The target is ribonuclease Z from Bacteroidota: MKVTTKGHTIIIKDTEGNIVAFLEKINNQYNSFKEHNLILDISHDKSVDVKSITIFSDLAKKHKKEKKSLVLVAQDIDYNKVPASIIVVPTQLEAHDMIEMDEIERDLGF

The starting binder is an antibody Fv: VH: QVQLQESGAGLVKPSETLSLTCGVAGGSLRGYLWSWIRQPPGKGLEWIGEIFNLRRTNYNPSLKSRVTISVDTSKSQFSLKLSSVTAADTAVYYCARDDRVSSDTYQLDYWGQGTLVTVSS VL: DIQMTQSPSILSASVGDRVTITCRASQSTDTPVAWYQQKPGKAPTLVIYDDTILYSGVPSRFSGTESGTEFTLTISSLQPDDFATYYCQQDVIFVVTFGQGTKLEIK

Predicted complex (target, then binder):
Amino acid sequence: MKVTTKGHTIIIKDTEGNIVAFLEKINNQYNSFKEHNLILDISHDKSVDVKSITIFSDLAKKHKKEKKSLVLVAQDIDYNKVPASIIVVPTQLEAHDMIEMDEIERDLGF
Amino acid sequence: QVQLQESGAGLVKPSETLSLTCGVAGGSLRGYLWSWIRQPPGKGLEWIGEIFNLRRTNYNPSLKSRVTISVDTSKSQFSLKLSSVTAADTAVYYCARDDRVSSDTYQLDYWGQGTLVTVSS
Amino acid sequence: DIQMTQSPSILSASVGDRVTITCRASQSTDTPVAWYQQKPGKAPTLVIYDDTILYSGVPSRFSGTESGTEFTLTISSLQPDDFATYYCQQDVIFVVTFGQGTKLEIK
Repeated sequence: MKVTTKGHTIIIKDTEGNIVAFLEKINNQYNSFKEHNLILDISHDKSVDVKSITIFSDLAKKHKKEKKSLVLVAQDIDYNKVPASIIVVPTQLEAHDMIEMDEIERDLGF
Repeated sequence: QVQLQESGAGLVKPSETLSLTCGVAGGSLRGYLWSWIRQPPGKGLEWIGEIFNLRRTNYNPSLKSRVTISVDTSKSQFSLKLSSVTAADTAVYYCARDDRVSSDTYQLDYWGQGTLVTVSS
Repeated sequence: DIQMTQSPSILSASVGDRVTITCRASQSTDTPVAWYQQKPGKAPTLVIYDDTILYSGVPSRFSGTESGTEFTLTISSLQPDDFATYYCQQDVIFVVTFGQGTKLEIK
């Protein structure tokens, strides 16, 4: 996996196309990530679908409790069938835009 | 093509505030990461800090108490202020950009030409 | 704090040589490295990003590698235009760090 930062967001990319191993690495290092917004880019794994993406549900719920954003980046899935606990968009540009909106709402919503 | 140019006073007195602006031509400020880097004469590069998407700042921990980076979108400029300067702050100062849109990694693809700021003691 | 240590500090070589510059991180972080070239009196220019990817317009004689904490920049057949100072750079959790530089000189 590769880890990059922009603004107050950590971008973590699956470079090996194995989302189970990717999630395990994130969970093992979660204390380093928990206080920041996260973009998890799994677009390298072309076998991802709605069913397989559900493995991120517990992480997404855990991160929401930290009051920080978590957005997945994946392509070629039916976004309308993704569970409500998981936010997924097709590109990192869209992920950054969604996080900016979330931060503005948090700043205004007190 | 995006072009960056530093401007500001080339001579600053000790204990005063160093103030620079970077003019940005040929592109938008919004959605990008804008950085300040310095290089003391004959020495290496030192990252000062950055501003992402007009409002998210990160600063070098060794400089954090003295640094402010800000944006003026009406002038297409971003700025550096470094307070309480000493002779150790004499350096060539560069502004630079990282393109959020074209890359998921951190790299500074556009740099200004640099401006020397001398702190006279 | 993550430290980036470049070696060698100065490298003397002849046109046509294969040269390798090494950058070592003090800890493994899964964070990609970028490489910059700087000629005297000029701003740095991007050469390699994401460990191994050539920036647009950079000659194919430049290449990068990554192995754990060790990152390399290699020039396969040195040209006169390649004599410059080279810097590696890493961004680890909102802190950007440059190596101290490697000056590549004509022998």

The site centers on the target's N-terminal strand and the loop after it, from M1 to H8, together with a helical face running from Q92 to E103. Binder residues carry H: or L: for the heavy or light chain, while target residues have no prefix. Numbering is sequential along each chain. All structures and binding effects here are inferred by computation, not observed.

## Round 1: H:D99T and L:D50G

Problem: What happens when two aspartates are removed, through H:D99T in CDR-H3 and L:D50G in CDR-L2?

Solution: The pair is predicted to impair binding severely, and the starting design remains the incumbent, the best so far. L:D50 lies against K2 and forms a salt bridge with it, whereas H:D99 only grazes K6. Losing the bridge is a plausible cause, but the edits come together and the variant cannot be placed reliably on the target.

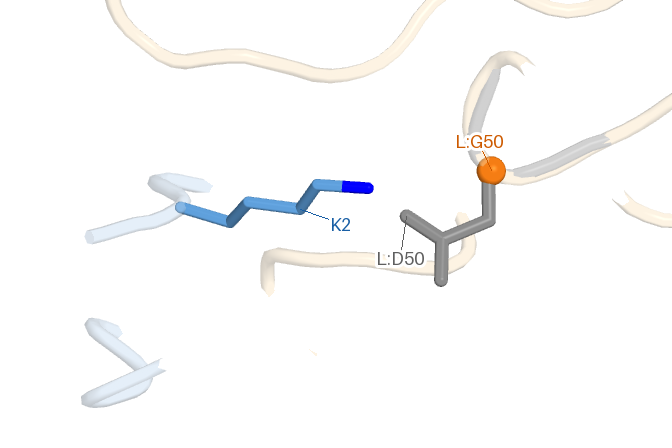
L:D50G near K2, overlaid on the earlier pose, with the old side chain gray, the new residue orange and the target blue. The close-ups each come from a single predicted structure, whose polar contacts are dashed; the text counts only contacts that most of the models share.

## Round 2: H:D98E

Problem: H:D98E lengthens an acidic side chain in CDR-H3 by one methylene. Does that matter?

Solution: It is predicted to improve binding, and the variant becomes the incumbent. The aspartate's salt bridge to K6 disappears, and the glutamate has no lasting partner in this model. Elsewhere, H:Y106 settles against K6, H:F52 shifts from K6 and H96 to H8, and H:N58 hydrogen-bonds to H8. The benefit may come from this rearrangement.

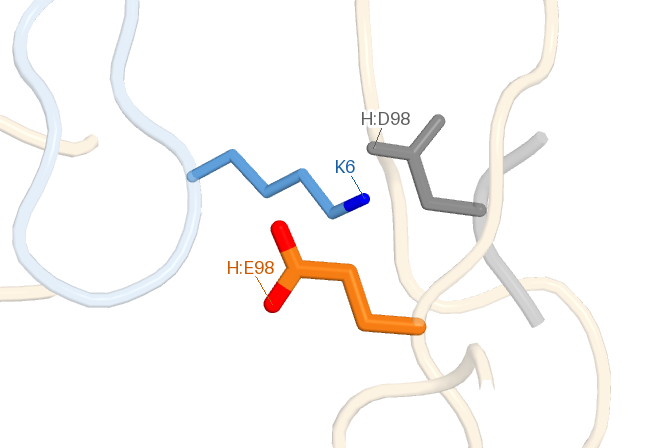
H:D98E beside target K6.

## Round 3: H:Y106E

Problem: How does an acid fare in place of a CDR-H3 aromatic ring, with H:Y106E?

Solution: The calculation disfavors it. Tyrosine rests against K6, while glutamate merely brushes T5, and H:L33 also loses its contact with K6. A ring can cover the hydrocarbon stem of a lysine, which may be worth more here than an opposite charge nearby.

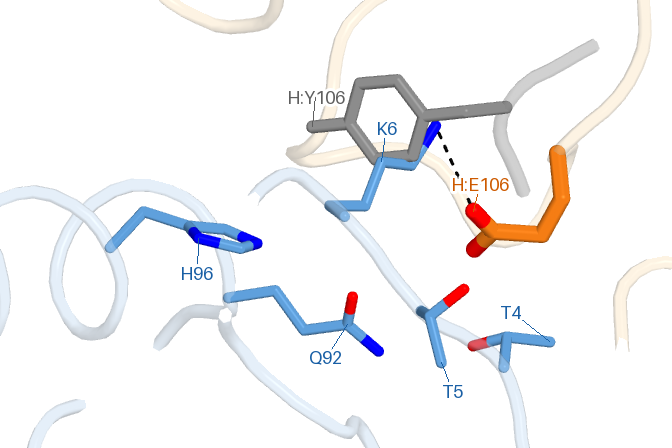
H:Y106E with target T4, T5, K6, Q92 and H96.

## Round 4: H:R56N and L:D91Q

Problem: H:R56N in CDR-H2 and L:D91Q in CDR-L3 replace charges with neutral amides. What is the effect?

Solution: Together they are expected to hurt. H:R56 lies along E103 and pairs with D107, whereas asparagine sits against G7 and H8. Neighboring H:T57 loses its backbone hydrogen bond to H8. L:Q91 still hydrogen-bonds to T5, but a retained bond does not prove an edit harmless, and either could be responsible.

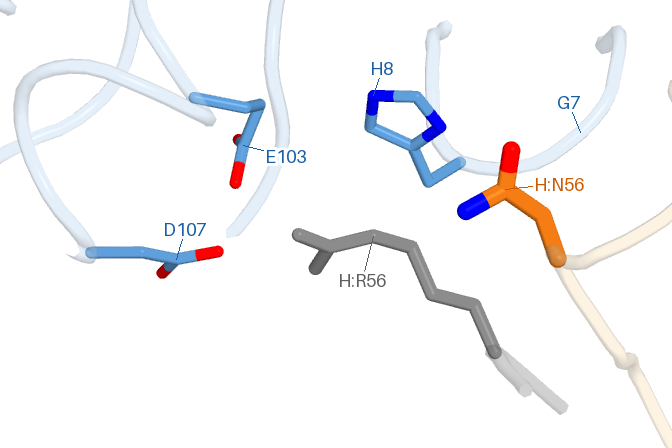
H:R56N with target G7, H8, E103 and D107.

## Round 5: L:I93L

Problem: L:I93L moves a methyl branch within a CDR-L3 side chain. Are the two isomers interchangeable?

Solution: Leucine is predicted to diminish binding. Isoleucine nestles against the hydrophobic I10 and F33, while leucine only skims T5 and I10. Since size and hydrophobicity hardly change, shape is the likely reason.

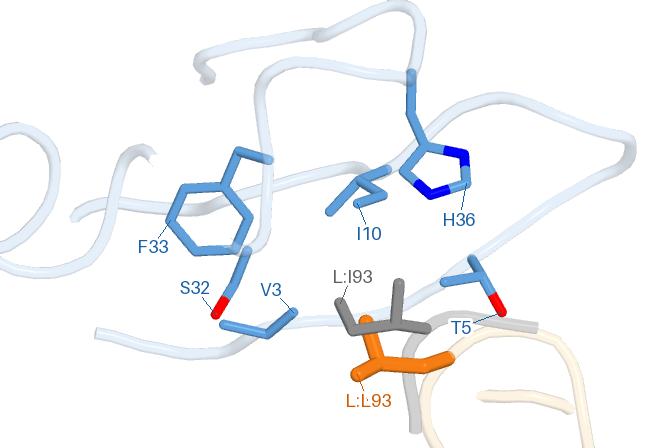
L:I93L among target V3, T5, I10, S32, F33 and H36.

## Round 6: L:D30G

Problem: What follows when L:D30G removes a side chain from CDR-L1?

Solution: The edit is predicted to destabilize the complex greatly. L:D30 rests on M1, and its backbone hydrogen-bonds to the backbone of V3. The variant yields no trustworthy bound structure. Glycine can make the same backbone bond in principle, so its flexibility or the missing side chain may be at fault.

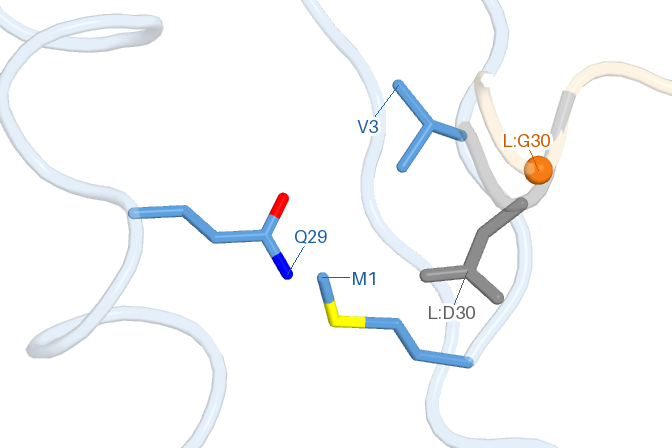
L:D30G with target M1, V3 and Q29.

## Round 7: H:W34L and H:R56E

Problem: H:W34L shrinks a CDR-H1 residue, and H:R56E reverses a charge in CDR-H2. How does the combination fare?

Solution: It is predicted to boost binding, and both edits join H:D98E in the incumbent. Neither tryptophan nor leucine at H:34 makes sustained contact with the target. H:E56 gives up the arginine's bridge to D107 but fits against G7 and H8, hydrogen-bonding to the H8 backbone. H:R30 also gains a salt bridge to E100. These gains may outweigh repulsion between H:E56 and E103, although this round alone cannot divide the credit.

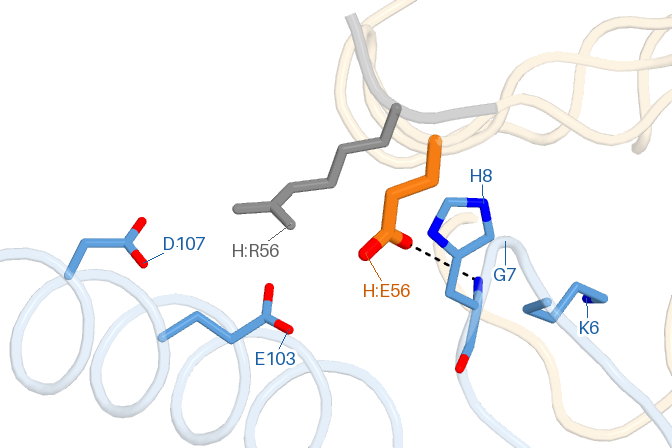
H:R56E with target K6, G7, H8, E103 and D107.

## Round 8: H:E56Y and L:D30Y

Problem: What if tyrosines replace acids in both chains, through H:E56Y and L:D30Y?

Solution: The pair is disfavored by the calculation. H:Y56 stays against G7 and H8 and hydrogen-bonds to E103, but lacks the bond to the H8 backbone. L:Y30 preserves the contacts with M1 and V3. The heavy-chain edit thus looks the likelier cause, even though it removes a like-charge encounter.

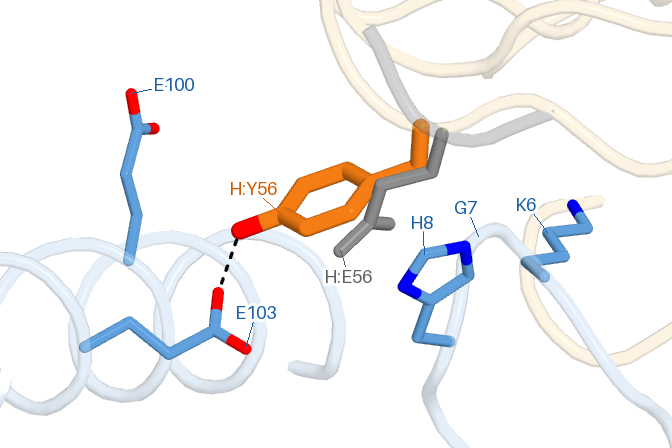
H:E56Y with target K6, G7, H8, E100 and E103.

## Round 9: H:V101W

Problem: H:V101W puts a large indole ring into CDR-H3. What does the added bulk do?

Solution: It is expected to hurt. Neither valine nor tryptophan engages the target steadily, yet H:D104 loses its packing against K13 and H:T105 its backbone hydrogen bond to K6. The ring probably acts indirectly, by disturbing the loop.

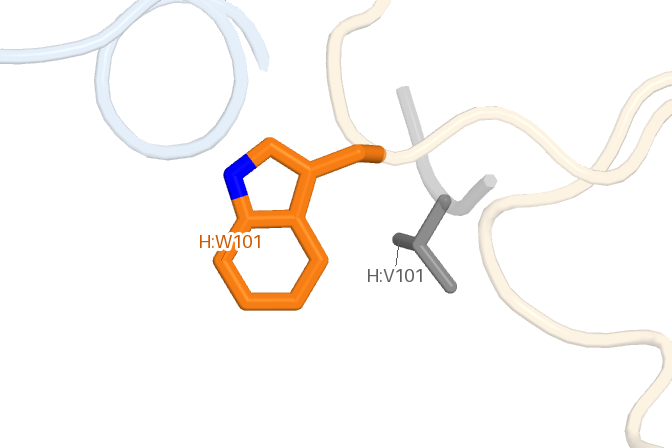
H:V101W, with the old binder overlaid on the new pose and no target residue near enough to draw.

## Round 10: H:Y106W

Problem: H:Y106W keeps this CDR-H3 position aromatic but enlarges it. Which ring is preferred?

Solution: Tryptophan is predicted to impair binding. In the current incumbent, tyrosine touches T4, T5 and K6 only lightly, and tryptophan just grazes T4 and T5. Meanwhile, H:D104 comes away from Q92, and L:D91 loses its hydrogen bond to the T5 backbone. The larger ring seems to unsettle other contacts without adding its own.

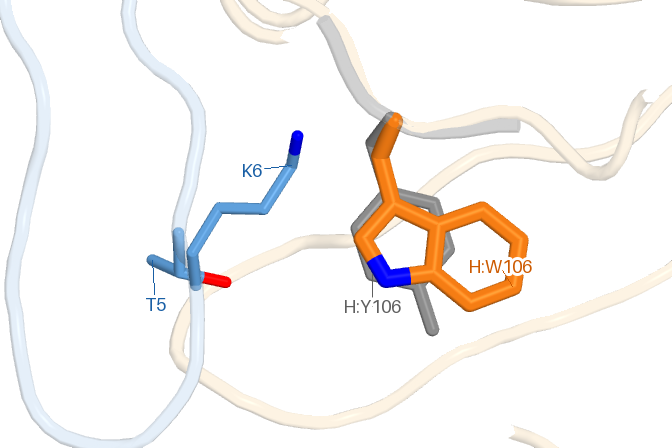
H:Y106W beside target T5 and K6.

## Round 11: H:R30K

Problem: Does exchanging one positive residue for another in CDR-H1, with H:R30K, make a difference?

Solution: Predicted binding is essentially unchanged, so the incumbent stays. Arginine forms a salt bridge with E100, which lysine scarcely reaches. That bridge apparently contributes little, as is common for ion pairs exposed to water.

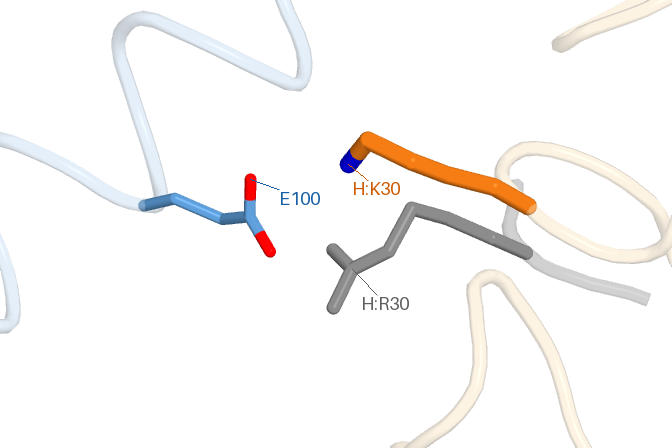
H:R30K beside target E100.

## Round 12: H:R55F and L:D91T

Problem: What comes of combining H:R55F in CDR-H2 with L:D91T in CDR-L3?

Solution: The combination is predicted to destabilize the complex. Phenylalanine forfeits the salt bridge from H:R55 to E100 and finds no stable contact instead. L:D91 hydrogen-bonds to both the backbone and the side chain of T5, while threonine makes only glancing contact. Either loss of polar pairing could account for the result.

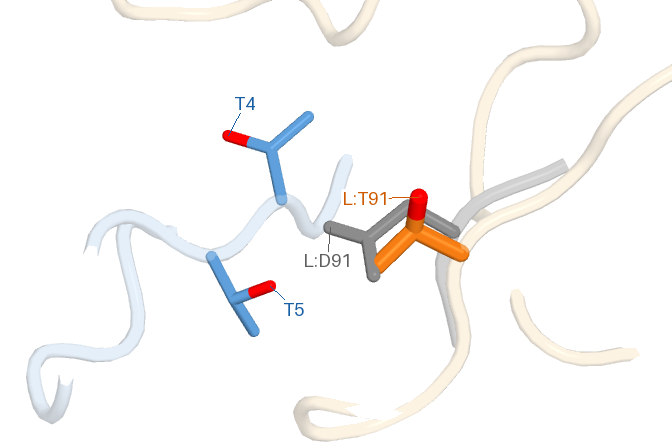
L:D91T beside target T4 and T5.

## Round 13: H:E56R

Problem: H:E56R restores the starting arginine while keeping H:L34. Which way does the prediction move?

Solution: The reversal is strongly disfavored by the calculation. Arginine still lies against G7 and H8 and even forms salt bridges with E100 and E103. However, the hydrogen bond to the H8 backbone is gone, as is the bridge from H:R30 to E100. This single edit shows that glutamate matters in this background, and suggests that fit at the target loop counts for more than matching the helix's charge.

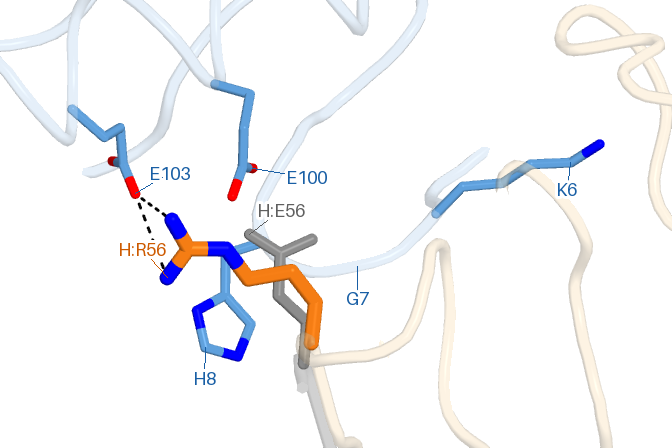
H:E56R with target K6, G7, H8, E100 and E103.

## Round 14: H:Y106R and L:P32I

Problem: H:Y106R adds a positive charge to CDR-H3, and L:P32I removes a proline from CDR-L1. What is the net effect?

Solution: The pair is predicted to diminish binding. Arginine engages T5 and K6 more closely than tyrosine does, with hydrogen bonds to T5, and isoleucine keeps proline's contacts with K2 and T4. Yet L:D50 loses its packing and backbone hydrogen bond with K2, and L:D91 its bond to the T5 backbone. The new contacts may displace more valuable ones.

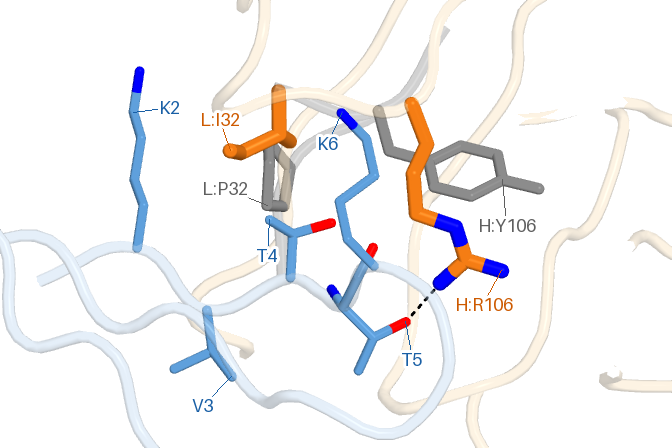
H:Y106R and L:P32I along target K2, V3, T4, T5 and K6.

## Round 15: H:S102Y

Problem: How does CDR-H3 take a large aromatic in place of a small polar residue, with H:S102Y?

Solution: The edit is predicted to stabilize the complex and enters the incumbent. Serine only brushes K6, whereas tyrosine lies across Q92, L93 and H96. These residues share a face of the helix, a plausible resting place for a broad ring.

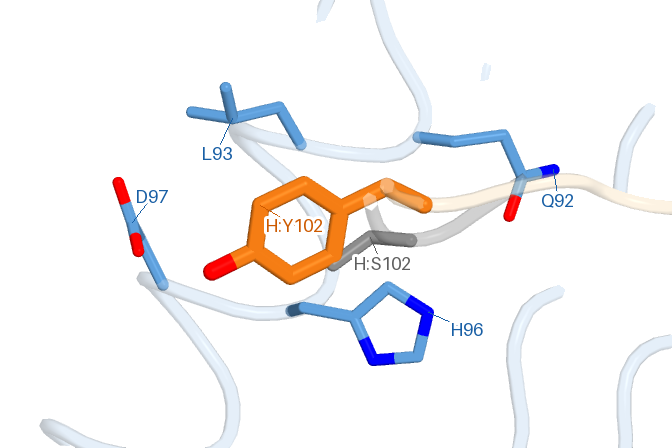
H:S102Y with target Q92, L93, H96 and D97.

## Round 16: H:E56N and L:P32S

Problem: H:E56N and L:P32S each introduce a small, neutral, polar residue. What results?

Solution: The calculation finds little difference, and neither edit is kept. Asparagine remains against G7 and H8, trading the bond to the H8 backbone for one to E103 and removing the charge repulsion. Serine, like proline in this incumbent, hardly meets the target. Gains and losses may cancel, which suggests that H:56 need not be negative.

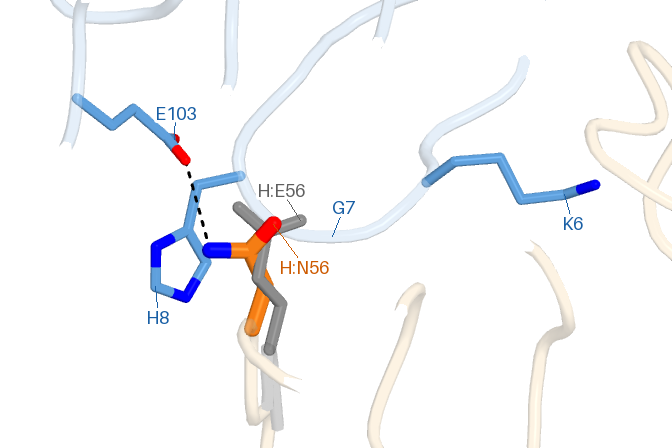
H:E56N with target K6, G7, H8 and E103.

## Round 17: L:D30Y

Problem: What does L:D30Y do on its own?

Solution: It is expected neither to help nor to hurt, so aspartate stays. Tyrosine retains the M1 contact and the backbone bond to V3, and leans on Q29 where aspartate hydrogen-bonds to it. Set beside glycine in round 6, this suggests that the position needs a side chain that supports the backbone pairing. It also points further toward H:E56Y as the liability in round 8.

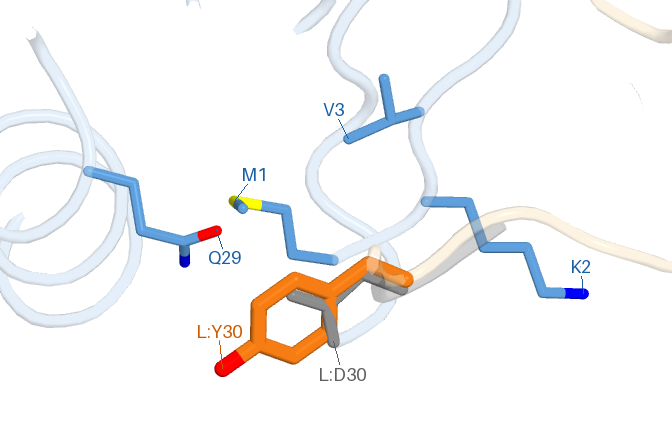
L:D30Y with target M1, K2, V3 and Q29.

## Round 18: H:Y102G

Problem: What happens when H:Y102G strips this CDR-H3 position of its side chain?

Solution: Predicted binding stays about level, and the incumbent keeps its tyrosine. The ring's packing against Q92, L93 and H96 gives way to faint contact with Q92 and L93, while L:P32 settles on T4. The contacts do not readily explain this tie. Since glycine matches tyrosine, the gain in round 15 may owe as much to removing serine as to adding a ring.

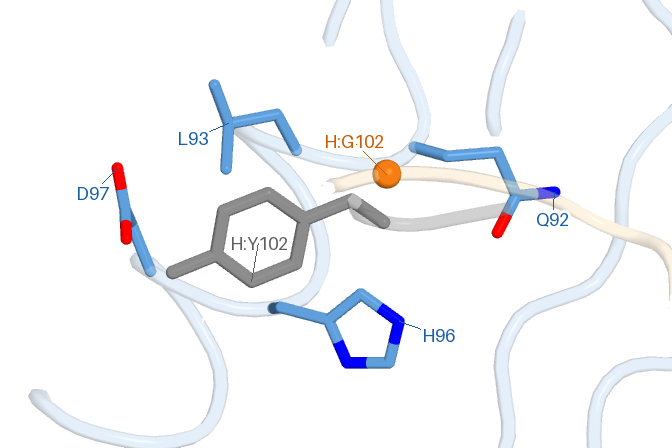
H:Y102G with target Q92, L93, H96 and D97.

## What the target wants

The best design overall is the incumbent from round 15, which carries H:W34L, H:R56E, H:D98E and H:S102Y and is predicted to bind far better than the start.

Its sequence is: VH: QVQLQESGAGLVKPSETLSLTCGVAGGSLRGYLLSWIRQPPGKGLEWIGEIFNLRETNYNPSLKSRVTISVDTSKSQFSLKLSSVTAADTAVYYCAREDRVYSDTYQLDYWGQGTLVTVSS VL: DIQMTQSPSILSASVGDRVTITCRASQSTDTPVAWYQQKPGKAPTLVIYDDTILYSGVPSRFSGTESGTEFTLTISSLQPDDFATYYCQQDVIFVVTFGQGTKLEIK

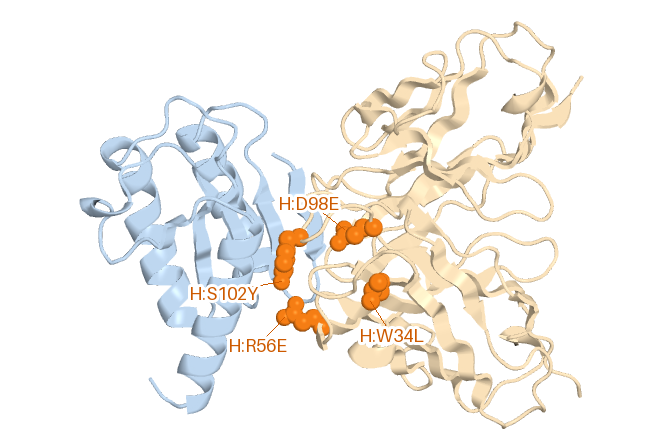
The whole final complex, with the target pale blue, the binder pale orange and the side chains that differ from the start as orange spheres.

The predictions favor a binder that follows the target's N-terminal strand and loop closely, often through backbone hydrogen bonds. In the light chain, they favor aspartate or tyrosine at L:30, where the backbone pairs with V3, and isoleucine over leucine at L:93. They also support keeping L:D50 against K2 and K13 and L:D91 against T4 and T5, although both are changed only in paired edits.

In the heavy chain, the calculation prefers glutamate at H:98, which bridges to K6 in the final model. At H:56 it favors a modestly sized polar side chain against G7 and H8: glutamate, or perhaps asparagine. Tyrosine is the best residue tried at H:106, while either tyrosine or glycine serves at H:102. H:F52 and L:F94 add aromatic packing around G7, and H:D104 pairs with K13, but none of these is tested by an edit.

The predictions argue against glycine at L:30, arginine and probably tyrosine at H:56, and tryptophan at H:101 or H:106. Across this site, they tend to favor preserving backbone hydrogen bonds over adding salt bridges or bulk.